Reading a three-helix minibinder against a DinB-like domain, mutation by mutation

The surface covered here is a mostly greasy patch on a DinB-like domain-containing protein from Bacteroidota. Helices supply a pocket lined with leucine, isoleucine, phenylalanine and histidine, and two loops frame it: one rich in prolines, the other carrying a methionine, a lysine and small residues.

Target sequence: MNTKSLTQQELINEIETTYQNFNKTLSNFSEKEINTVPFEGSWTAGQVAEHIIKSNGGILQQLSNGKTESTKRRYDEQVSLIQDIFRGKDKMKSAAPLEPEQPPHNADDLLKTLQQQKENQLETIKSKDLKALVSELEFPPSPDGLTRYEWLHLMIEHAQRHSKQLESIQKKL

The binder is an 82-residue minibinder with three helices.

Starting binder sequence: MELTEEEKEEEKKERERFREWLEKRGKEIIEEQRKGGASPEFLRFLEEQYEKVEAVLDNPDASLDEVMYELVKFFIWAFFGQ

This is the structural model for those sequences.
């Protein structure tokens, strides 16, 4: 078995570290830099942060308010697959939006929203059954979906991958 | 340890379910990204990933795990990758 289940405190610590690193990197961009395309075909740092915020928002709504079901499978069964994909060598080239300068992002607003989303994840860990499936949030090939535990790991991996992207953008500016 | 006949039939049903998902929902995902303003380069990338899933589904020697990996990768890249 290649997966190790995290305790509640370990998961809290992982989320804290992940967002601390992401937010620190984002805060190193000046207001002008956060809205500057670093090279052709790339998102700006503001667009990367917005992407995380939008992805988190949809997931967190379902973790908090979505329909859940119990399951007989291991609650962490899909974590290693999720990690392998996010950590894999297969890199997608950056895709720029059709309108890359629209609209300007405000760094303080991005950071406030990211902080609030972190706190919502911590509240979910403390107050919800992490072993329950969130049955209406899509995840192929599982028609039953993922557990809250697995979604939290996906959010961690996603933020960590984009934190590295922010670092790469910073070096290009 | 070889699969029982029951296990072989269940695997066949799962591969059929994955193909149906790809052909309906996978195409919808690419179209949603196009309507949402994804660049031609990103759309081409998603189409390439879609084709990789088709190839593994069409490969009789590919395991169900290999199909699942490519299918989930397509989904993750469409919504969480960049």
């Amino acid at each position: 078995m290649n997966t190790k289940s995290l305790t509640q405190q370990e998961l809290i610590n992982e989320i804290e570290t992940t967002y601390q690193n992401f937010n620190k990197t984002l805060s190193n961009f000046s207001e002008k830099e956060i809205n500057t395309v670093p090279f052709e075909g790339s998102w700006t740092a503001g667009q990367v942060a917005e992407h995380i915020i939008k992805s988190n928002g949809g997931i967190l709504q379902q973790l908090s308010n979505g329909k859940t079901e119990s399951t007989k499978r291991r609650y962490d069964e899909q974590v290693s697959l999720i990690q392998d994909i996010f950590r894999g060598k297969d890199k997608m080239k950056s895709a720029a939006p059709l309108e890359p300068e629209q609209p300007p992002h405000n760094a303080d607003d991005l950071l406030k929203t990211l902080q609030q989303q972190k706190e919502n994840q911590l509240e979910t860990i403390k107050s919800k059954d992490l072993k329950a499936l969130v049955s209406e949030l899509e995840f192929p090939p599982s028609p039953d979906g993922l557990t809250r535990y697995e979604w939290l790991h996906l959010m961690i991996e996603h933020a960590q991958r984009h934190s590295k992207q922010l670092e790469s953008i910073q070096k290009k500016l | 340890m070889e699969l029982t006949e029951e296990e072989k039939e269940e695997e066949k049903k799962e591969r059929e379910r994955f193909r149906e998902w790809l052909e309906k929902r996978g195409k919808e995902i690419i179209e949603e990204q196009r309507k949402g303003g994804a660049s031609p380069e990103f759309l081409r990338f998603l189409e390439e990933q879609y084709e990789k899933v088709e190839a593994v589904l069409d490969n009789p020697d590919a395991s169900l795990d290999e199909v699942m990996y490519e299918l989930v990768k397509f989904f993750i890249w469409a919504f969480f990758g960049q």

In the starting model, the binder's first helix lies along the target's proline loop, with Arg25 in a salt bridge to Glu138. Its second helix sets Phe42 and Phe45 against Met92. Its third helix runs over Leu81, Ile85 and Phe139 and ends with Phe80 in the pocket. Both the structures and the verdicts below are computed, not measured: a structure prediction model scores each interface, and that score stands in for binding.

The first variant combines S39V, F45A and V72Y. In the parent sequence, Ser39, in the loop before helix 2, only brushes Ala95, Ala96 and Leu98; Phe45 sits on Met92; and Val72, mid-helix 3, touches Leu81, Ile85, Phe139 and Pro141. The variant is a poorer predicted binder. Tyr72 keeps its predecessor's contacts and adds a hydrogen bond to Gln78, but Trp21 loses its bond to Glu138 and Met68 leaves Pro141. Ala45 still reaches Met92, though it probably buries less greasy surface there.

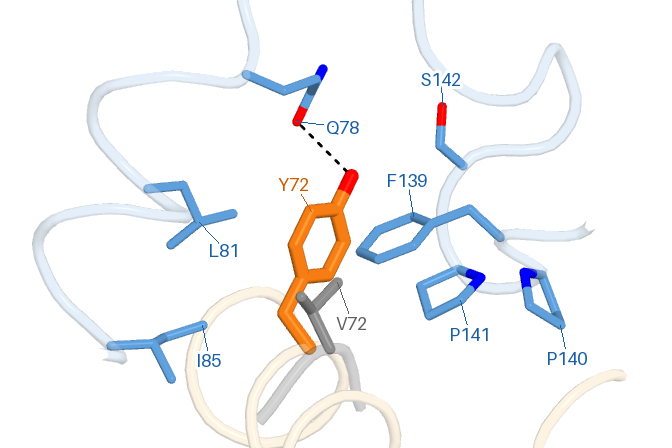
Close-up of V72Y near target residues Gln78, Leu81, Ile85, Phe139 and Pro141, with the old side chain gray, the new one orange and the target blue. Here and below, any dashes link polar atoms that lie close in one sampled model; the text counts only contacts that most of the models share.

Next come M68K, L71F and F80R, all in helix 3. Met68 rests on Pro141, Leu71 on Pro140, and Phe80 fills the pocket formed by Ser55, Ile59, Phe86, Leu154 and His158. Predicted binding is far weaker. Lys68 bonds to Gln78 and Phe71 covers both prolines, yet Arg80 keeps only Trp151 and a backbone hydrogen bond to His51. A likely reason is that a charged side chain suits this greasy pocket badly.

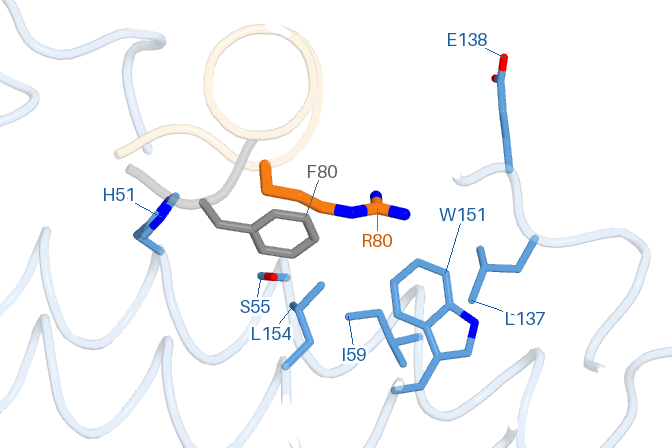
Close-up of F80R near target residues His51, Ser55, Ile59, Trp151 and Leu154.

The third variant carries F45A, V72W and W77Y. Trp77, near the end of helix 3, touches Asp90, Met92 and Arg161 in the parent sequence. This set is expected to reduce affinity sharply. Trp72 spreads across more of the target, adding Gln78, Ile82 and Leu146, but Ala45 loses Met92, Tyr77 keeps only Met92, and Phe18 and Trp21 each lose a contact on the proline side. Perhaps the bulk at 72 disturbs its surroundings, though the three mutations cannot be separated.

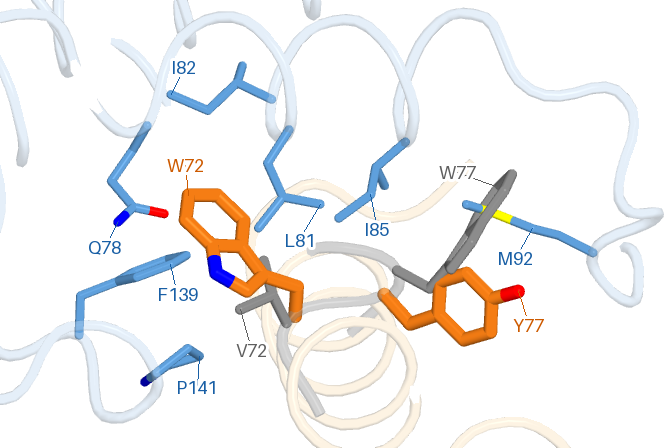
Close-up of V72W and W77Y near target residues Leu81, Ile85, Met92, Phe139 and Pro141.

R25A, F45Y and F79P follow. Arg25 holds the salt bridge to Glu138, Phe45 covers Met92, and Phe79 in helix 3 grazes His51 and Ser55. The predicted loss is large, and the model does not settle on a way for this variant to dock, so its contacts cannot be read. Proline tends to break helices, which makes F79P a plausible culprit, but losing the Arg25 charge may matter too.

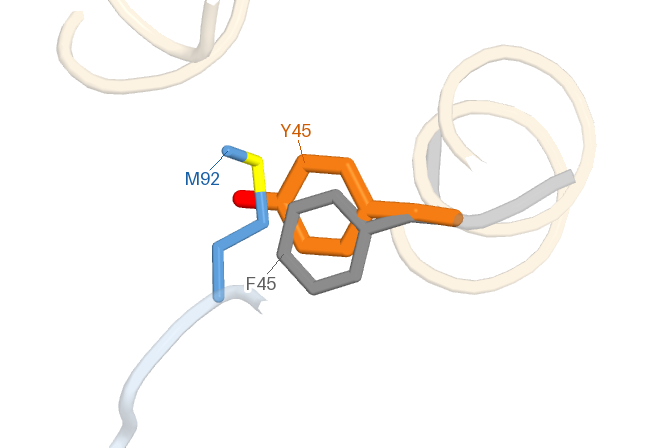
Close-up of F45Y near target residue Met92, with the variant laid onto the earlier design's pose.

Another variant brings together M68Q, F79I and Q82K. Gln82, at the very end of the chain, touches Trp43 and Met92. Predicted binding is weaker. Gln68 keeps Pro141 and adds Leu81, Ile79 has no lasting contact, and Lys82 holds Met92 but gives up Trp43. These changes are small, and the contacts do not fully explain the drop.

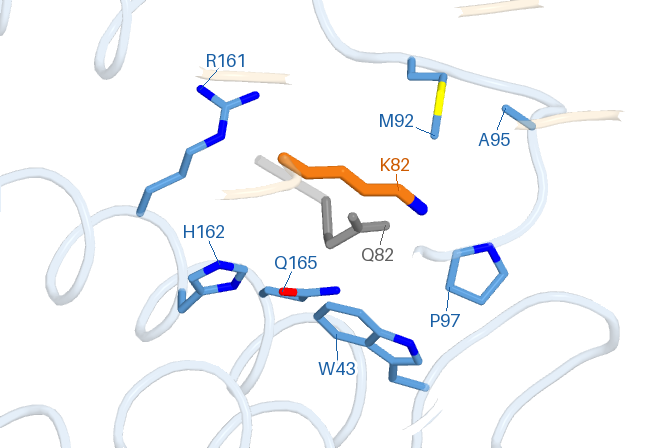
Close-up of Q82K near target residues Trp43, Met92, Arg161 and Gln165.

Now M68E, W77Y and Q82G are made together, replacing Met68 on Pro141, Trp77 on Asp90, Met92 and Arg161, and Gln82 on Trp43 and Met92. This variant is a better predicted binder, so all three mutations pass into the parent sequence. Glu68 bonds to Gln78 and touches Leu81 and Pro141, while Tyr77 keeps only Met92. The backbone of Gly82 now hydrogen-bonds to Gln165, and that of Gly81 to His51. Glycine's small size and flexibility may help the chain end settle there, though no single mutation can claim the gain.

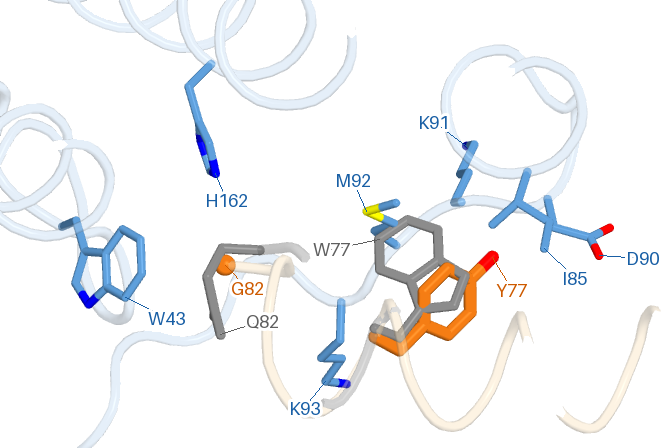
Close-up of Q82G and W77Y near target residues Trp43, Asp90, Met92 and Lys93.

On that new parent sequence, G36K, E68Y and I76V are tried. Gly36, late in helix 1, has no lasting target contact; Glu68 has those just described; and Ile76 sits on Ile85 and Phe86. Predicted affinity is essentially unchanged, and the parent sequence stays. Lys36 also finds no partner, Tyr68 still bonds to Gln78, and Val76 keeps both contacts. Phe42 gains Lys93 and Ser94 while Trp21 loses its bond to Glu138, so gains and losses may roughly cancel.

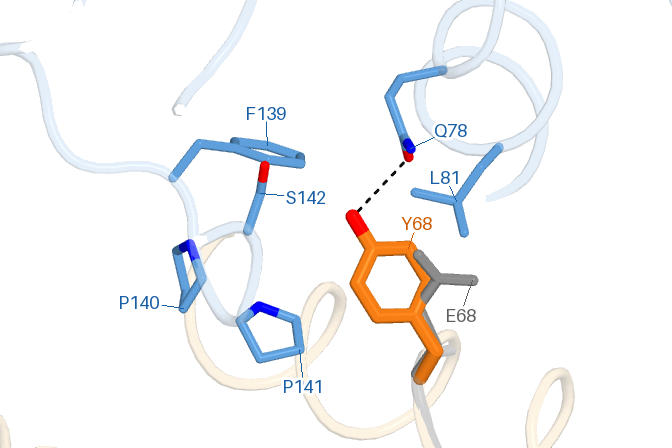
Close-up of E68Y near target residues Gln78, Leu81, Phe139 and Pro141.

R17E, K73R and F75L come next. Arg17, in helix 1, hydrogen-bonds to the backbone of Pro141 and touches Pro143. Lys73 contacts Ile85 and pairs with Asp90, and Phe75 covers Glu138, Phe139 and Pro140. The variant is a much poorer predicted binder. Arg73 preserves both of the lysine's interactions, but Glu17 has no lasting contact and Leu75 keeps only Phe139. Leucine lacks the flat aromatic ring that prolines and phenylalanine often favor, which may be part of the loss.

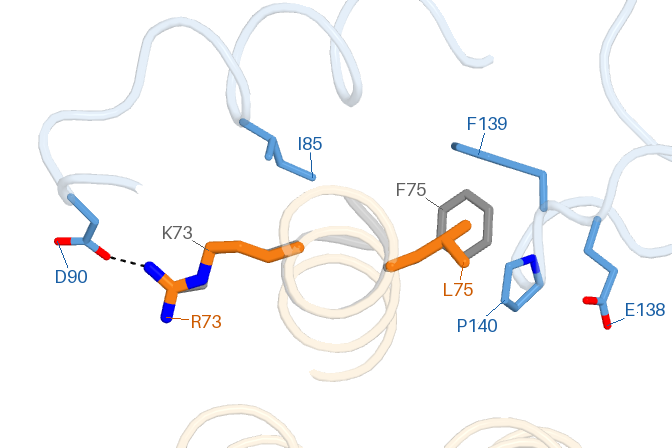
Close-up of F75L and K73R near target residues Ile85, Asp90, Glu138, Phe139 and Pro140.

With R25L, P40V and F75I, the residues replaced are Arg25, paired with Glu138; Pro40, at the start of helix 2 against Leu98; and Phe75 on its three-residue patch. A large predicted loss follows. Leu25 merely grazes Glu138, Val40 loses Leu98, and Ile75 retains only Pro140. Leucine cannot replace arginine's charge opposite Glu138, which probably contributes.

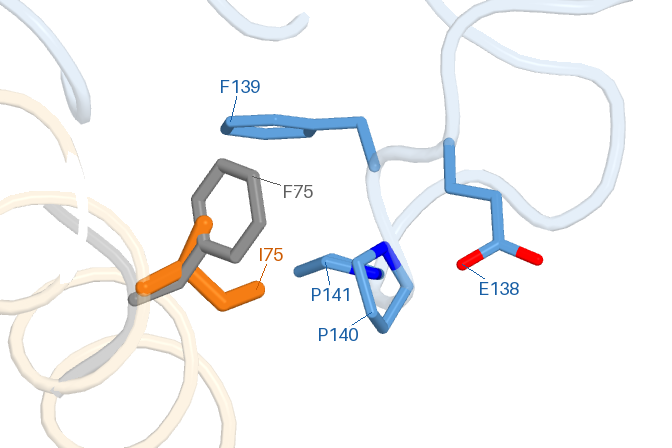
Close-up of F75I near target residues Glu138, Phe139, Pro140 and Pro141.

R17Q, L71F and F75R again alter the side facing the proline loop, where Arg17, Leu71 and Phe75 have the contacts already described. Predicted binding is far weaker. Gln17 finds nothing lasting and Phe71 moves from Pro140 to Pro141. Arg75 stays on Phe139 and Pro140 and its side chain bonds to the backbone of Glu138, but burying a charge in a greasy seam is likely costly.

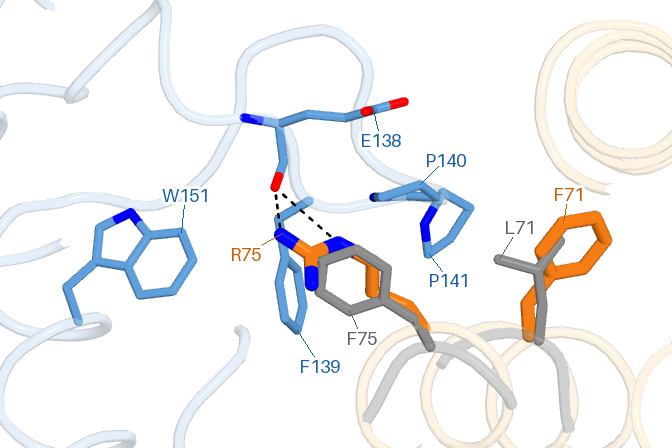
Close-up of F75R and L71F near target residues Glu138, Phe139, Pro140 and Pro141.

The next variant has F45K, Y77F and F80W. Phe45 touches Met92 and Lys93, Tyr77 touches Met92, and Phe80 fills the pocket. It is expected to reduce affinity. Trp80 stays in the pocket, trading Ser55 for Trp151, and Phe77 keeps Met92. Lys45, however, only skims Lys93 and Ser94, and like charges there may repel.

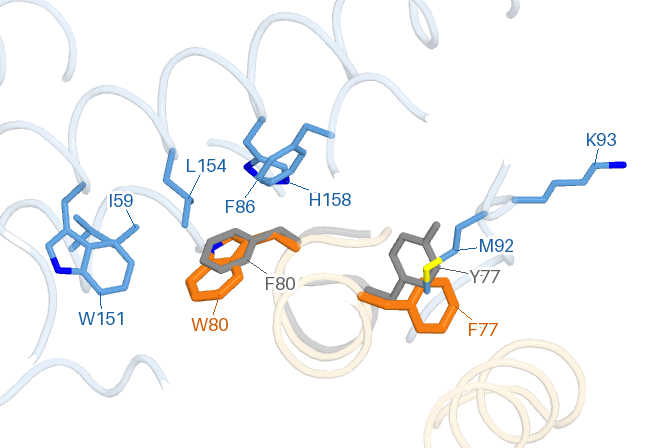
Close-up of F80W and Y77F near target residues Ile59, Phe86, Met92, Trp151 and His158.

R17I, K73Q and F75N replace the Arg17 hydrogen bond, the Lys73 salt bridge to Asp90 and the Phe75 patch at once. This is a much poorer predicted binder. None of the new side chains keeps a lasting target contact, and the whole pose shifts. Losing two charges and an aromatic ring together probably leaves this side poorly anchored.

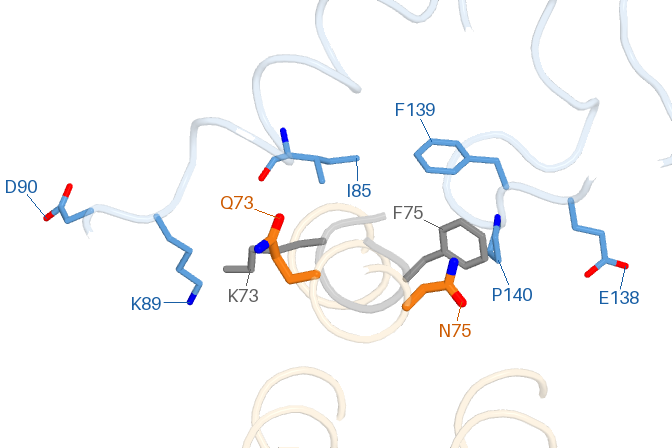
Close-up of F75N and K73Q near target residues Ile85, Asp90, Glu138, Phe139 and Pro140.

F45E, V72Y and F75Y add polar groups where Phe45 meets Met92 and Lys93, Val72 meets Leu81, Ile85, Phe139 and Pro141, and Phe75 covers its patch. Predicted binding is weaker. Every new side chain gains a hydrogen bond: Glu45 to the backbone of Lys93, Tyr72 to Gln78, and Tyr75 to the backbone of Glu138. Meanwhile Phe18 leaves Pro141, and Trp21 and Glu68 lose their hydrogen bonds. The added bonds may not repay that disruption.

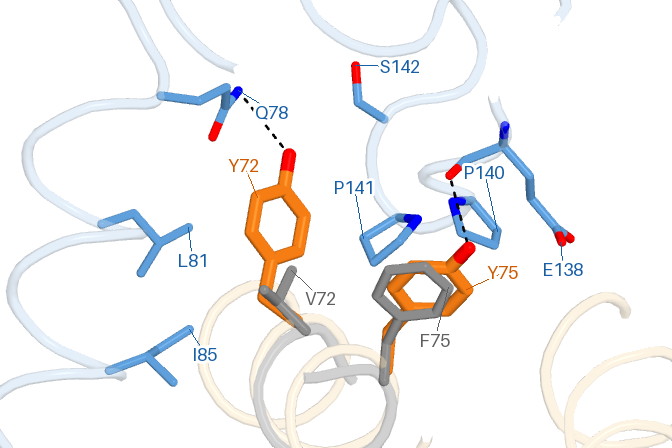
Close-up of V72Y and F75Y near target residues Gln78, Leu81, Ile85, Glu138 and Pro141.

S39I, Y69L and G82R are next. Ser39 touches Leu98, Tyr69 in helix 3 covers Leu81 and Ile85, and Gly82 offers its backbone to Gln165. The result is a predicted loss. Ile39 only grazes Ala96, Leu69 drops Leu81, and the backbone of residue 82 now bonds to Arg161 instead, while Gly81 loses His51. Bringing an arginine close to the target's Arg161 may be unfavorable.

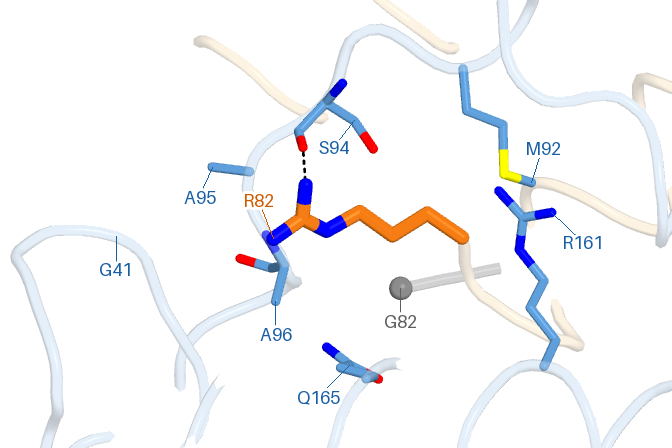
Close-up of G82R near target residues Met92, Ala95, Arg161 and Gln165, with the old binder laid onto the new pose.

F18I, G36A and V72G all make side chains smaller or nearly so. Phe18 rests on Pro141, Gly36 touches nothing lasting, and Val72 has its four greasy neighbors. Here predicted binding is stronger, and all three mutations join the parent sequence. Ile18 has no lasting contact, Ala36 brushes Leu98 and Gly72 barely meets Ile85 and Pro141. Around them, Tyr69 gains Asp84, Leu71 gains Pro141 and Ile76 gains Phe139, while Glu68 loses Gln78 and Leu81. Less bulk at 72 may let its neighbors sit closer, though the trio stays unresolved.

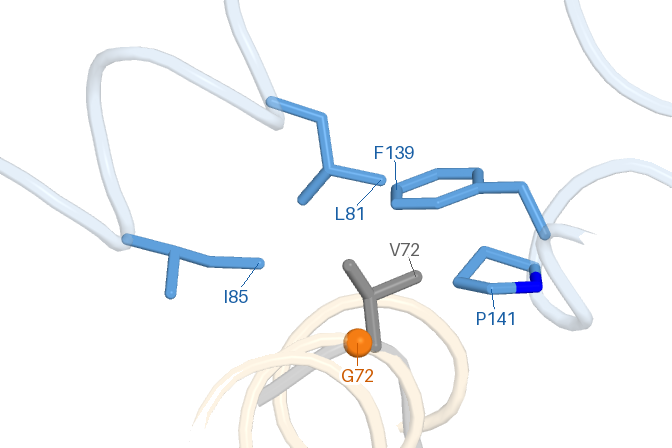
Close-up of V72G near target residues Leu81, Ile85, Phe139 and Pro141.

Against this updated parent sequence come L71T, F75H and I76K. Leu71 touches Pro140 and Pro141, Phe75 covers its patch, and Ile76 reaches Ile85, Phe86 and Phe139. The variant is a poorer predicted binder, with a shifted pose. Thr71 keeps both prolines, but His75 holds only Pro140. Lys76 pairs with Asp90 yet lies near Arg161, whose like charge may offset that gain. Arg25 also loses its salt bridge to Glu138.

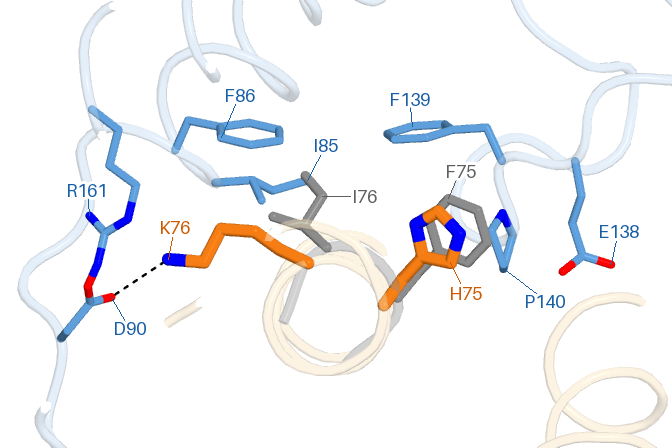
Close-up of I76K and F75H near target residues Ile85, Phe86, Asp90, Phe139 and Arg161.

F42E, K73R and F75Q replace Phe42, which sits on Ala95, Lys73 with its Asp90 pairing, and Phe75. Affinity is expected to fall sharply. Glu42 moves to Ala96, Arg73 keeps Asp90 but not Ile85, and Gln75 keeps only Pro140, again in a shifted pose. Polar side chains at 42 and 75 probably suit these greasy contacts poorly.

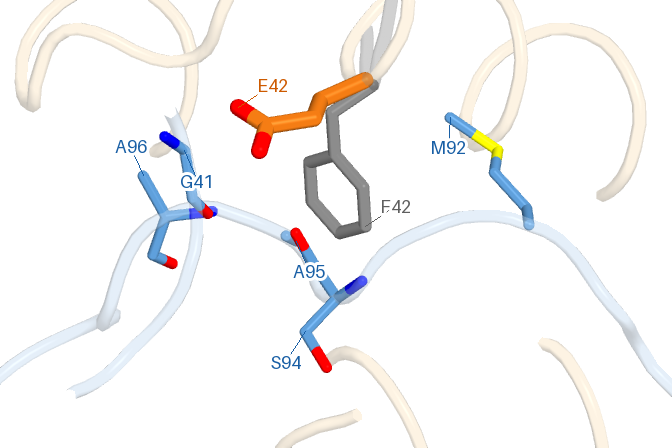
Close-up of F42E near target residues Met92, Ser94, Ala95 and Ala96, with the old binder laid onto the new pose.

The best design is therefore the parent sequence carrying M68E, W77Y, Q82G, F18I, G36A and V72G. It is a far better predicted binder than the starting design.

Final binder sequence: MELTEEEKEEEKKERERIREWLEKRGKEIIEEQRKAGASPEFLRFLEEQYEKVEAVLDNPDASLDEVEYELGKFFIYAFFGG

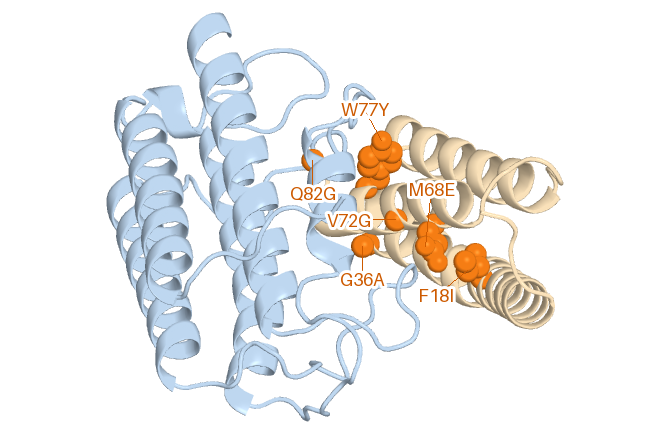
The whole final complex, with the target pale blue, the binder pale orange and the side chains that differ from the start shown as orange spheres.

What does this target want from a binder? The predictions favor a large greasy aromatic at 80 for the pocket around Ile59, Phe86 and Leu154: arginine there accompanies a large loss, tryptophan a smaller one. They also favor phenylalanine at 75 against Glu138, Phe139 and Pro140, since every replacement tried comes with a loss, though always alongside other mutations. With the same caution, keep phenylalanine at 42 and 45 near Met92 and Ala95, arginine at 17 and 25 by the proline loop and Glu138, and a positive charge at 73 facing Asp90. Tyrosine at 69 and leucine at 71 also look worth keeping. Position 76 seems to accept isoleucine or valine, and 68 tolerates glutamate or tyrosine. At 72, glycine appears in a gain while tyrosine and tryptophan appear only in losses, so avoid bulk there. Glycine at 82 likewise fares better than lysine or arginine. Above all, avoid charges in the greasy pocket, proline within helix 3, and judging a mutation by its new hydrogen bond alone.